A tyrosine on a strand of the heme-degrading monooxygenase HmoB, the target, is the landmark of this site: leucine, tyrosine and methionine side chains from the starting nanobody's CDR3 loop all gather around it. All structures and binding effects here are computed, and none has been tested by experiment.

Target sequence: MLSQISFTFGSMPVLLEIIKKHPDRDFRLLQATGDNSKLALFDLSGKPTIFNSPITLETLYSVGNDKFKGILHFESFELGTEDKNLLRKQAKIALDSADHSKMTTGYMFSRPDQTNATILITTWTNAVAIDDWTSSTDFAPLAGYMDHSPRSVYYYEDYRPAE

Starting nanobody: QVQLVESGGGVVQTGDSLMLSCTVSGHTLSIKDLGWFRQTPRKQREFVAAIRSVDGSTIYGNSVKGRFTVSRDNAKNMVYLRMNSLKPEDTAVYFCAVILIYDDNPEHYVMVLYWGQGTQVTVSS

Residues are numbered sequentially along each chain, not by an antibody scheme, making that target tyrosine Tyr155. Every change is in the binder and is made to the best design so far.

## Mutant 1: Glu107Arg

Glu107 in CDR3, which has no lasting contact with the target, becomes arginine. As far as binding goes, the change is predicted to be beneficial, and it is kept. Arg107 forms a salt bridge with target Asp147, though the gain may owe as much to removing glutamate as to adding this pair.

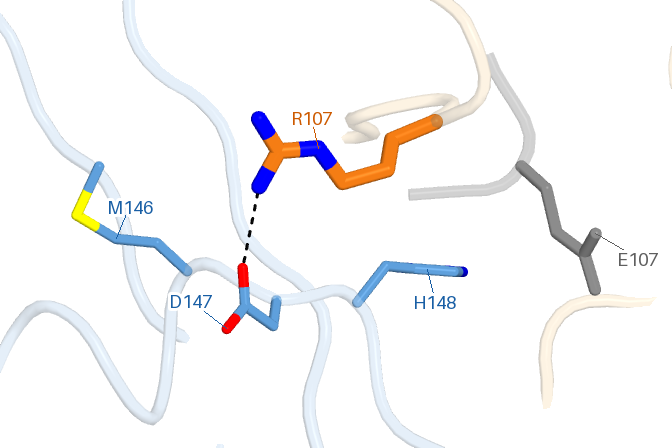
Glu107Arg near target Met146, Asp147 and His148, with the old binder laid onto the new pose, the old side chain gray, the new one orange and target residues blue. Dashes in these pictures mark polar contacts in a single prediction; the text counts only contacts that most of the models share.

## Mutant 2: Leu100Tyr

Leu100 in CDR3 rests against target Phe9, Lys38 and Tyr155. Following its change to tyrosine, the target is expected to be bound far worse than by the best design so far, so leucine stays. The mutant cannot be placed reliably on the target; the ring may be too large for this space.

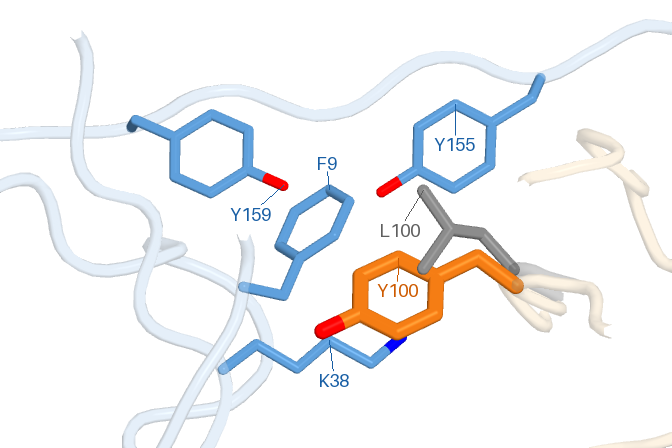
Leu100Tyr with target Phe9, Lys38, Tyr155 and Tyr159.

## Mutant 3: Tyr102Lys

Lysine replaces CDR3's Tyr102, which lies against target Tyr155, Tyr156 and Glu157. The binder's modelled grip is thereby greatly tightened, and the change is kept. Lys102 still touches both tyrosines and forms a salt bridge with Glu157. The charge may help, but so may shedding the bulky ring.

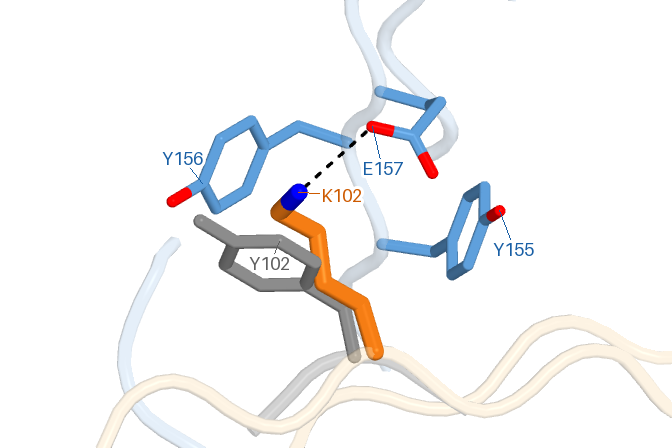
Tyr102Lys with target Tyr155, Tyr156 and Glu157.

## Mutant 4: Val112Pro

Val112 in CDR3 touches target Gln114, and its backbone hydrogen-bonds to that residue and to target Arg111. The takeaway for proline here is that predicted binding improves, and the change carries forward.

Pro112 retains only the bond to Arg111. Binder Gln44 now meets target Gly80 and binder Trp115 meets target Arg111, while binder Tyr109 leaves target Tyr155 and binder Lys43 nears the similarly charged target Arg151. Proline restricts the backbone and may hold the loop in a suitable shape.

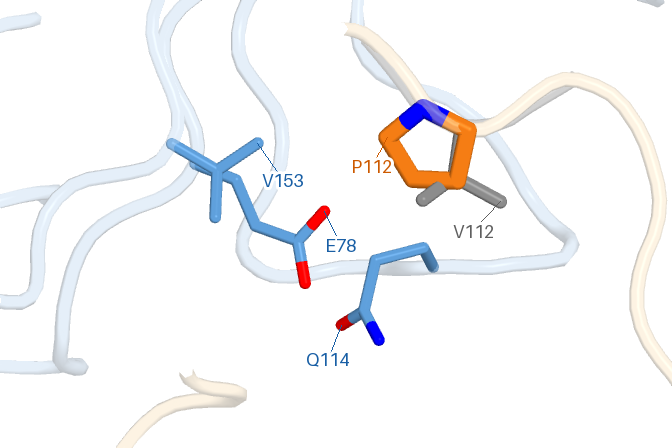
Val112Pro with target Glu78, Gln114 and Val153.

## Mutant 5: Tyr114His

Tyr114 in CDR3 sits against target Ser53 and Ile55 and hydrogen-bonds to the Ser53 backbone. With histidine here, the binder is predicted to bind much like the best design so far, so tyrosine stays. His114 touches both residues without that bond, and binder Gln1 gains a backbone hydrogen bond to target Asn52. A smaller ring seems sufficient.

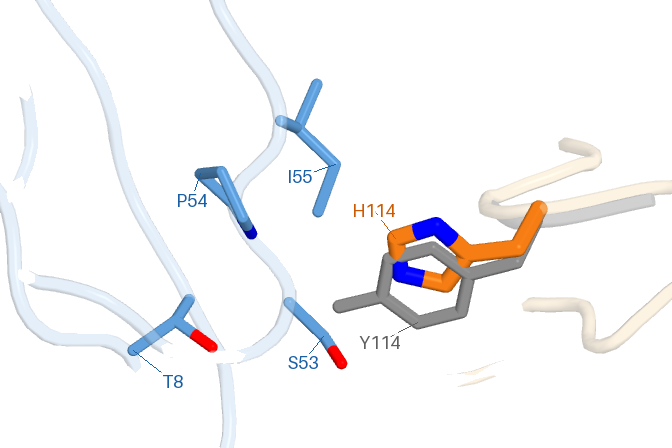
Tyr114His with target Thr8, Ser53, Pro54 and Ile55.

## Mutant 6: Tyr114Phe

Phenylalanine removes the hydroxyl from the same tyrosine, beside target Ser53 and Ile55. For computed binding the change is about neutral, and it is not adopted. Phe114 loses the hydrogen bond but also reaches target Pro54, and binder Gln44 bonds to the backbone of target Gly80. Ring contact probably matters more than the hydroxyl.

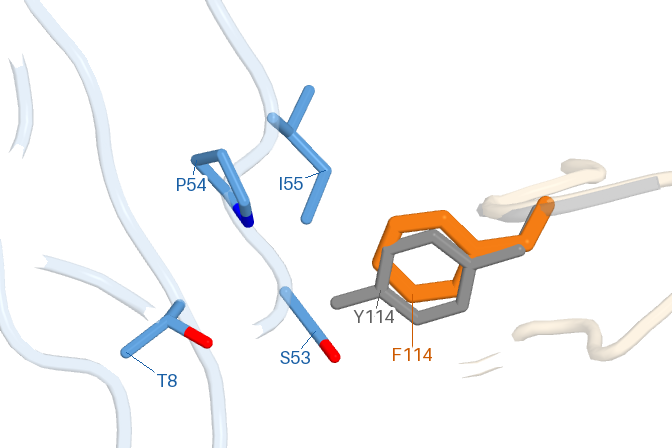
Tyr114Phe with target Thr8, Ser53, Pro54 and Ile55.

## Mutant 7: Asp104Phe

Asp104 in CDR3 hydrogen-bonds to target Tyr156. After a change to phenylalanine, the target is expected to be bound about as well as before, and aspartate remains. Phe104 leans on Tyr156, perhaps trading polar for nonpolar contact evenly. In CDR1, Ser30 gains contact with target Gly10, and Ile31 with target Phe9.

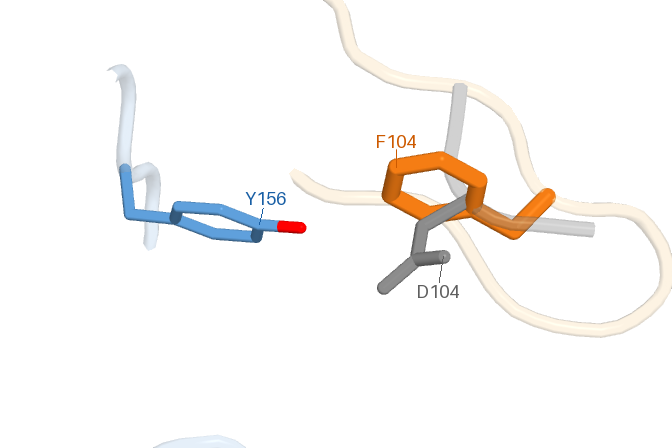
Asp104Phe with target Tyr156.

## Mutant 8: Lys102Asn

Asparagine replaces Lys102, which touches target Tyr155 and Tyr156 and pairs with target Glu157. The predicted grip is left much as it was, and lysine stays. Asn102 touches Tyr155 and hydrogen-bonds to the Tyr156 backbone. Binder Tyr109 regains Tyr155, and binder Lys43 moves away from target Arg151. The salt bridge thus appears replaceable.

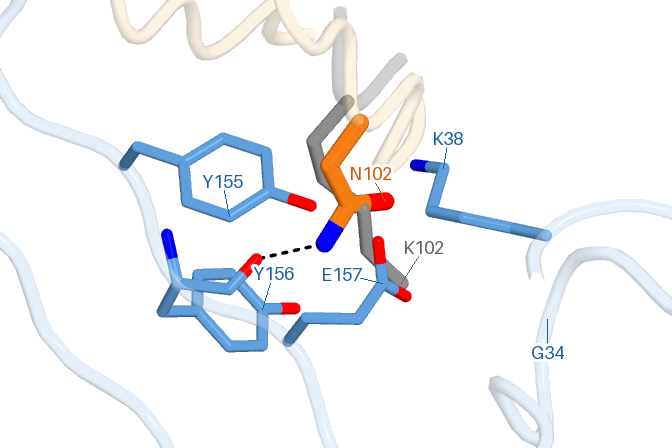
Lys102Asn with target Gly34, Lys38, Tyr155, Tyr156 and Glu157.

## Mutant 9: Val110Leu

Val110 in CDR3, hydrogen-bonded backbone to backbone with target Tyr154, becomes leucine. The upshot is that modelled binding holds roughly steady, so valine is retained. Leu110 makes the same bond, which presumably depends little on the side chain. CDR1 gains contacts with target Phe9 and Gly10, while the framework loses some with target Glu78 and Leu79.

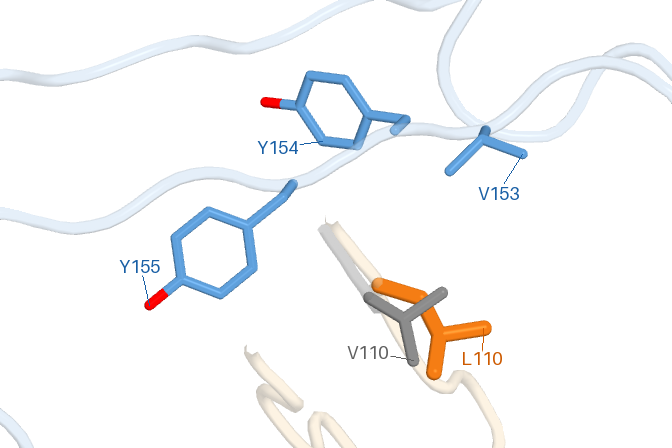
Val110Leu with target Val153, Tyr154 and Tyr155.

## Mutant 10: Thr28Leu

Thr28 in CDR1 makes no consistent contact with the target. As for leucine here, the mutant is predicted to bind about as tightly as the best design so far, and it is set aside. Leu28 finds no stable partner either, which may explain the result, although nearby Ser30 and Ile31 reach target Gly10 and Phe9.

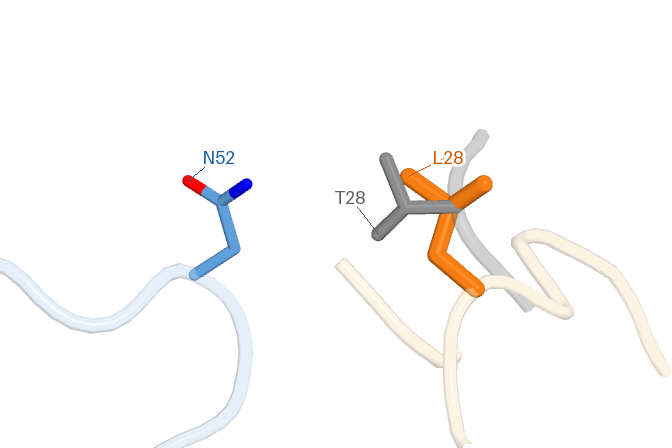
Thr28Leu with target Asn52.

## Mutant 11: Leu100Ile

Leu100, against target Phe9, Lys38 and Tyr155, becomes its isomer isoleucine. In terms of predicted binding this is roughly neutral, and leucine stays. Ile100 loses Lys38 but holds both aromatic rings, and binder His27 gains a hydrogen bond to target Ser53. The space seems to suit a medium aliphatic side chain much better than tyrosine.

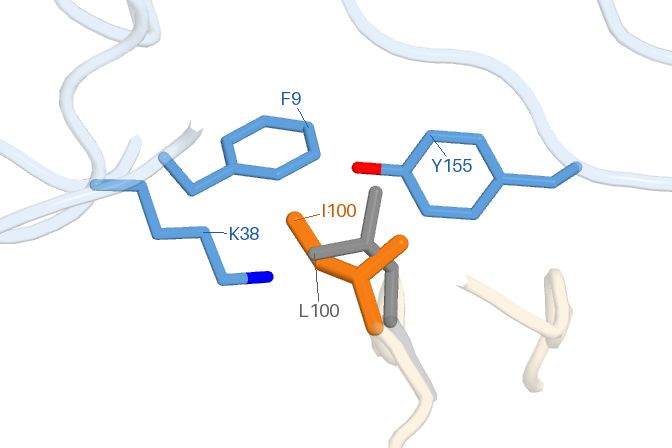
Leu100Ile with target Phe9, Lys38 and Tyr155.

## Mutant 12: Met111Tyr

Met111 in CDR3 nestles against target Phe74, Ser76 and Tyr155. Once it becomes tyrosine, the target is expected to be bound worse, so methionine remains. Binder Tyr111 keeps those neighbours and adds a hydrogen bond to target Arg111, but the backbone bond between binder Val110 and target Tyr154 disappears. The rigid ring may push the loop out of position.

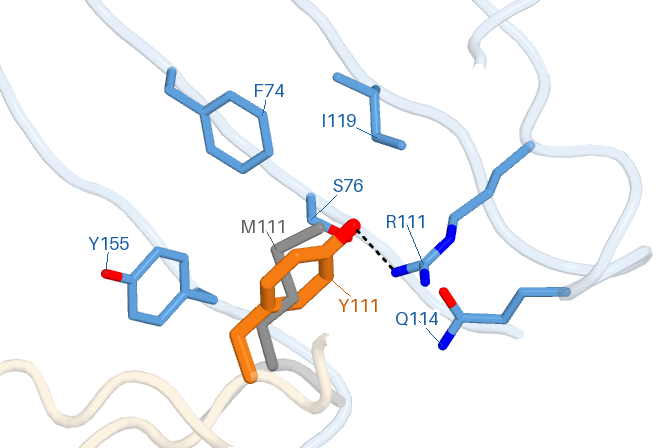
Met111Tyr with target Phe74, Ser76, Arg111, Gln114, Ile119 and Tyr155.

## Mutant 13: Thr28Asn

Asparagine replaces Thr28, which has no regular partner on the target. The computed grip is essentially unchanged, and threonine stays. Asn28 is likewise unengaged, though binder Gln44 gains a hydrogen bond to the backbone of target Gly80. This position probably lies too far out for polarity to matter.

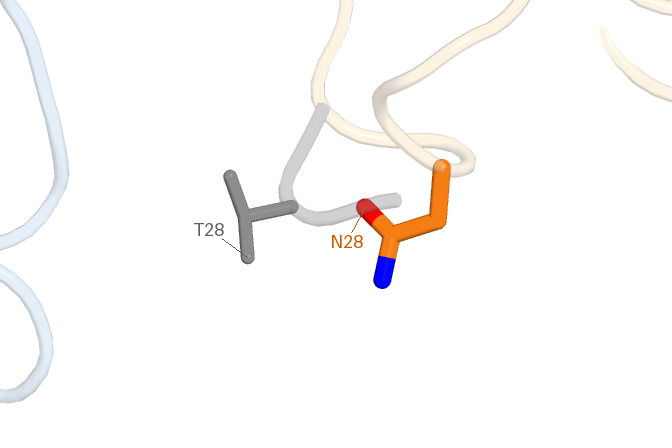
Thr28Asn, with the old binder laid onto the new pose and no target residue near enough to draw.

## Mutant 14: Arg107Asp

Arg107, salt-bridged to target Asp147, becomes the oppositely charged aspartate. The takeaway is that predicted binding holds about steady, and arginine is retained. Asp107 touches target His148 instead, and binder Gln44 loses contact with target Gly80. Charge alone is therefore unlikely to account for arginine's earlier advantage over glutamate, and the contacts leave it unexplained.

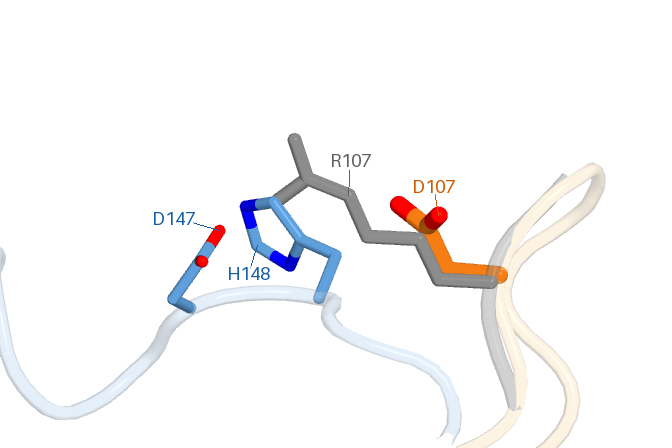
Arg107Asp with target Asp147 and His148.

## Mutant 15: Lys102Gln

Lys102 runs along target Tyr155 and Tyr156 and forms a salt bridge with target Glu157. With glutamine here, the binder is predicted to bind far more loosely, so lysine stays.

Gln102 touches both tyrosines and hydrogen-bonds to Glu157 and the Tyr156 backbone. Framework residues Phe37, Gln44 and Arg45 lose packing against target Val153, Gly80 and Glu78 respectively, although Gln44 gains a hydrogen bond there. A shifted pose may be responsible. Asparagine also lacks the salt bridge, so the local contacts do not explain the drop.

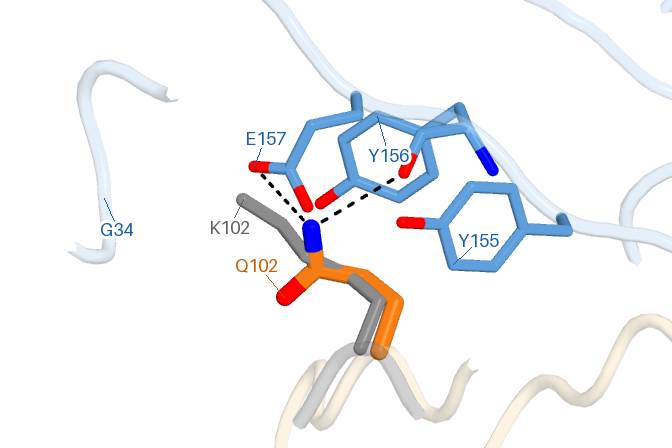
Lys102Gln with target Gly34, Tyr155, Tyr156 and Glu157.

## What HmoB wants from a binder

The best design overall carries Glu107Arg, Tyr102Lys and Val112Pro, and is predicted to bind far better than the starting nanobody, with a confidently modelled interface.

Final sequence: QVQLVESGGGVVQTGDSLMLSCTVSGHTLSIKDLGWFRQTPRKQREFVAAIRSVDGSTIYGNSVKGRFTVSRDNAKNMVYLRMNSLKPEDTAVYFCAVILIKDDNPRHYVMPLYWGQGTQVTVSS

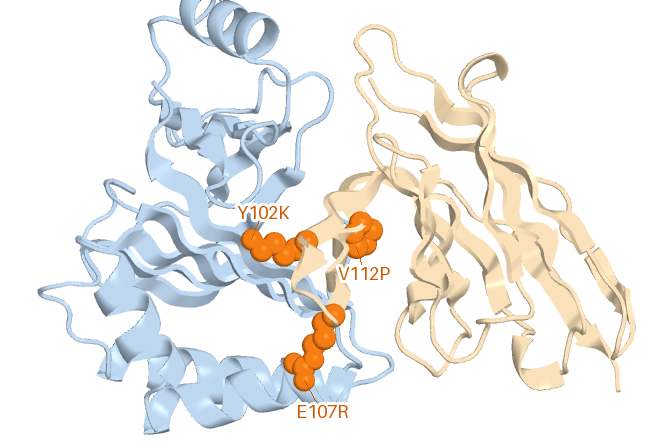
The whole final complex, with the target pale blue, the binder pale orange and the side chains that differ from the start as orange spheres.

The predictions favor a CDR3 laid along the target strand from Tyr154 to Glu157, with binder Val110 bonded to its backbone. Nonpolar binder residues carry much of the interface: leucine or isoleucine at 100, flexible methionine at 111, Leu113 against target Phe9 and Ile55, and a ring at 114, whether tyrosine, phenylalanine or histidine. Proline is favored over valine at 112, and framework residues Phe37, Gln44, Arg45 and Trp115 widen the contact.

The polar positions follow no simple charge rule. Lysine or asparagine is favored at binder position 102, and arginine or aspartate at 107. Positions 28, 104 and 110 tolerate the alternatives tried.

The predictions argue against tyrosine at 100, 102 or 111, glutamine at 102 and glutamate at 107. An added hydrogen bond does not ensure better modelled binding, particularly when backbone pairing or framework packing is lost along with it.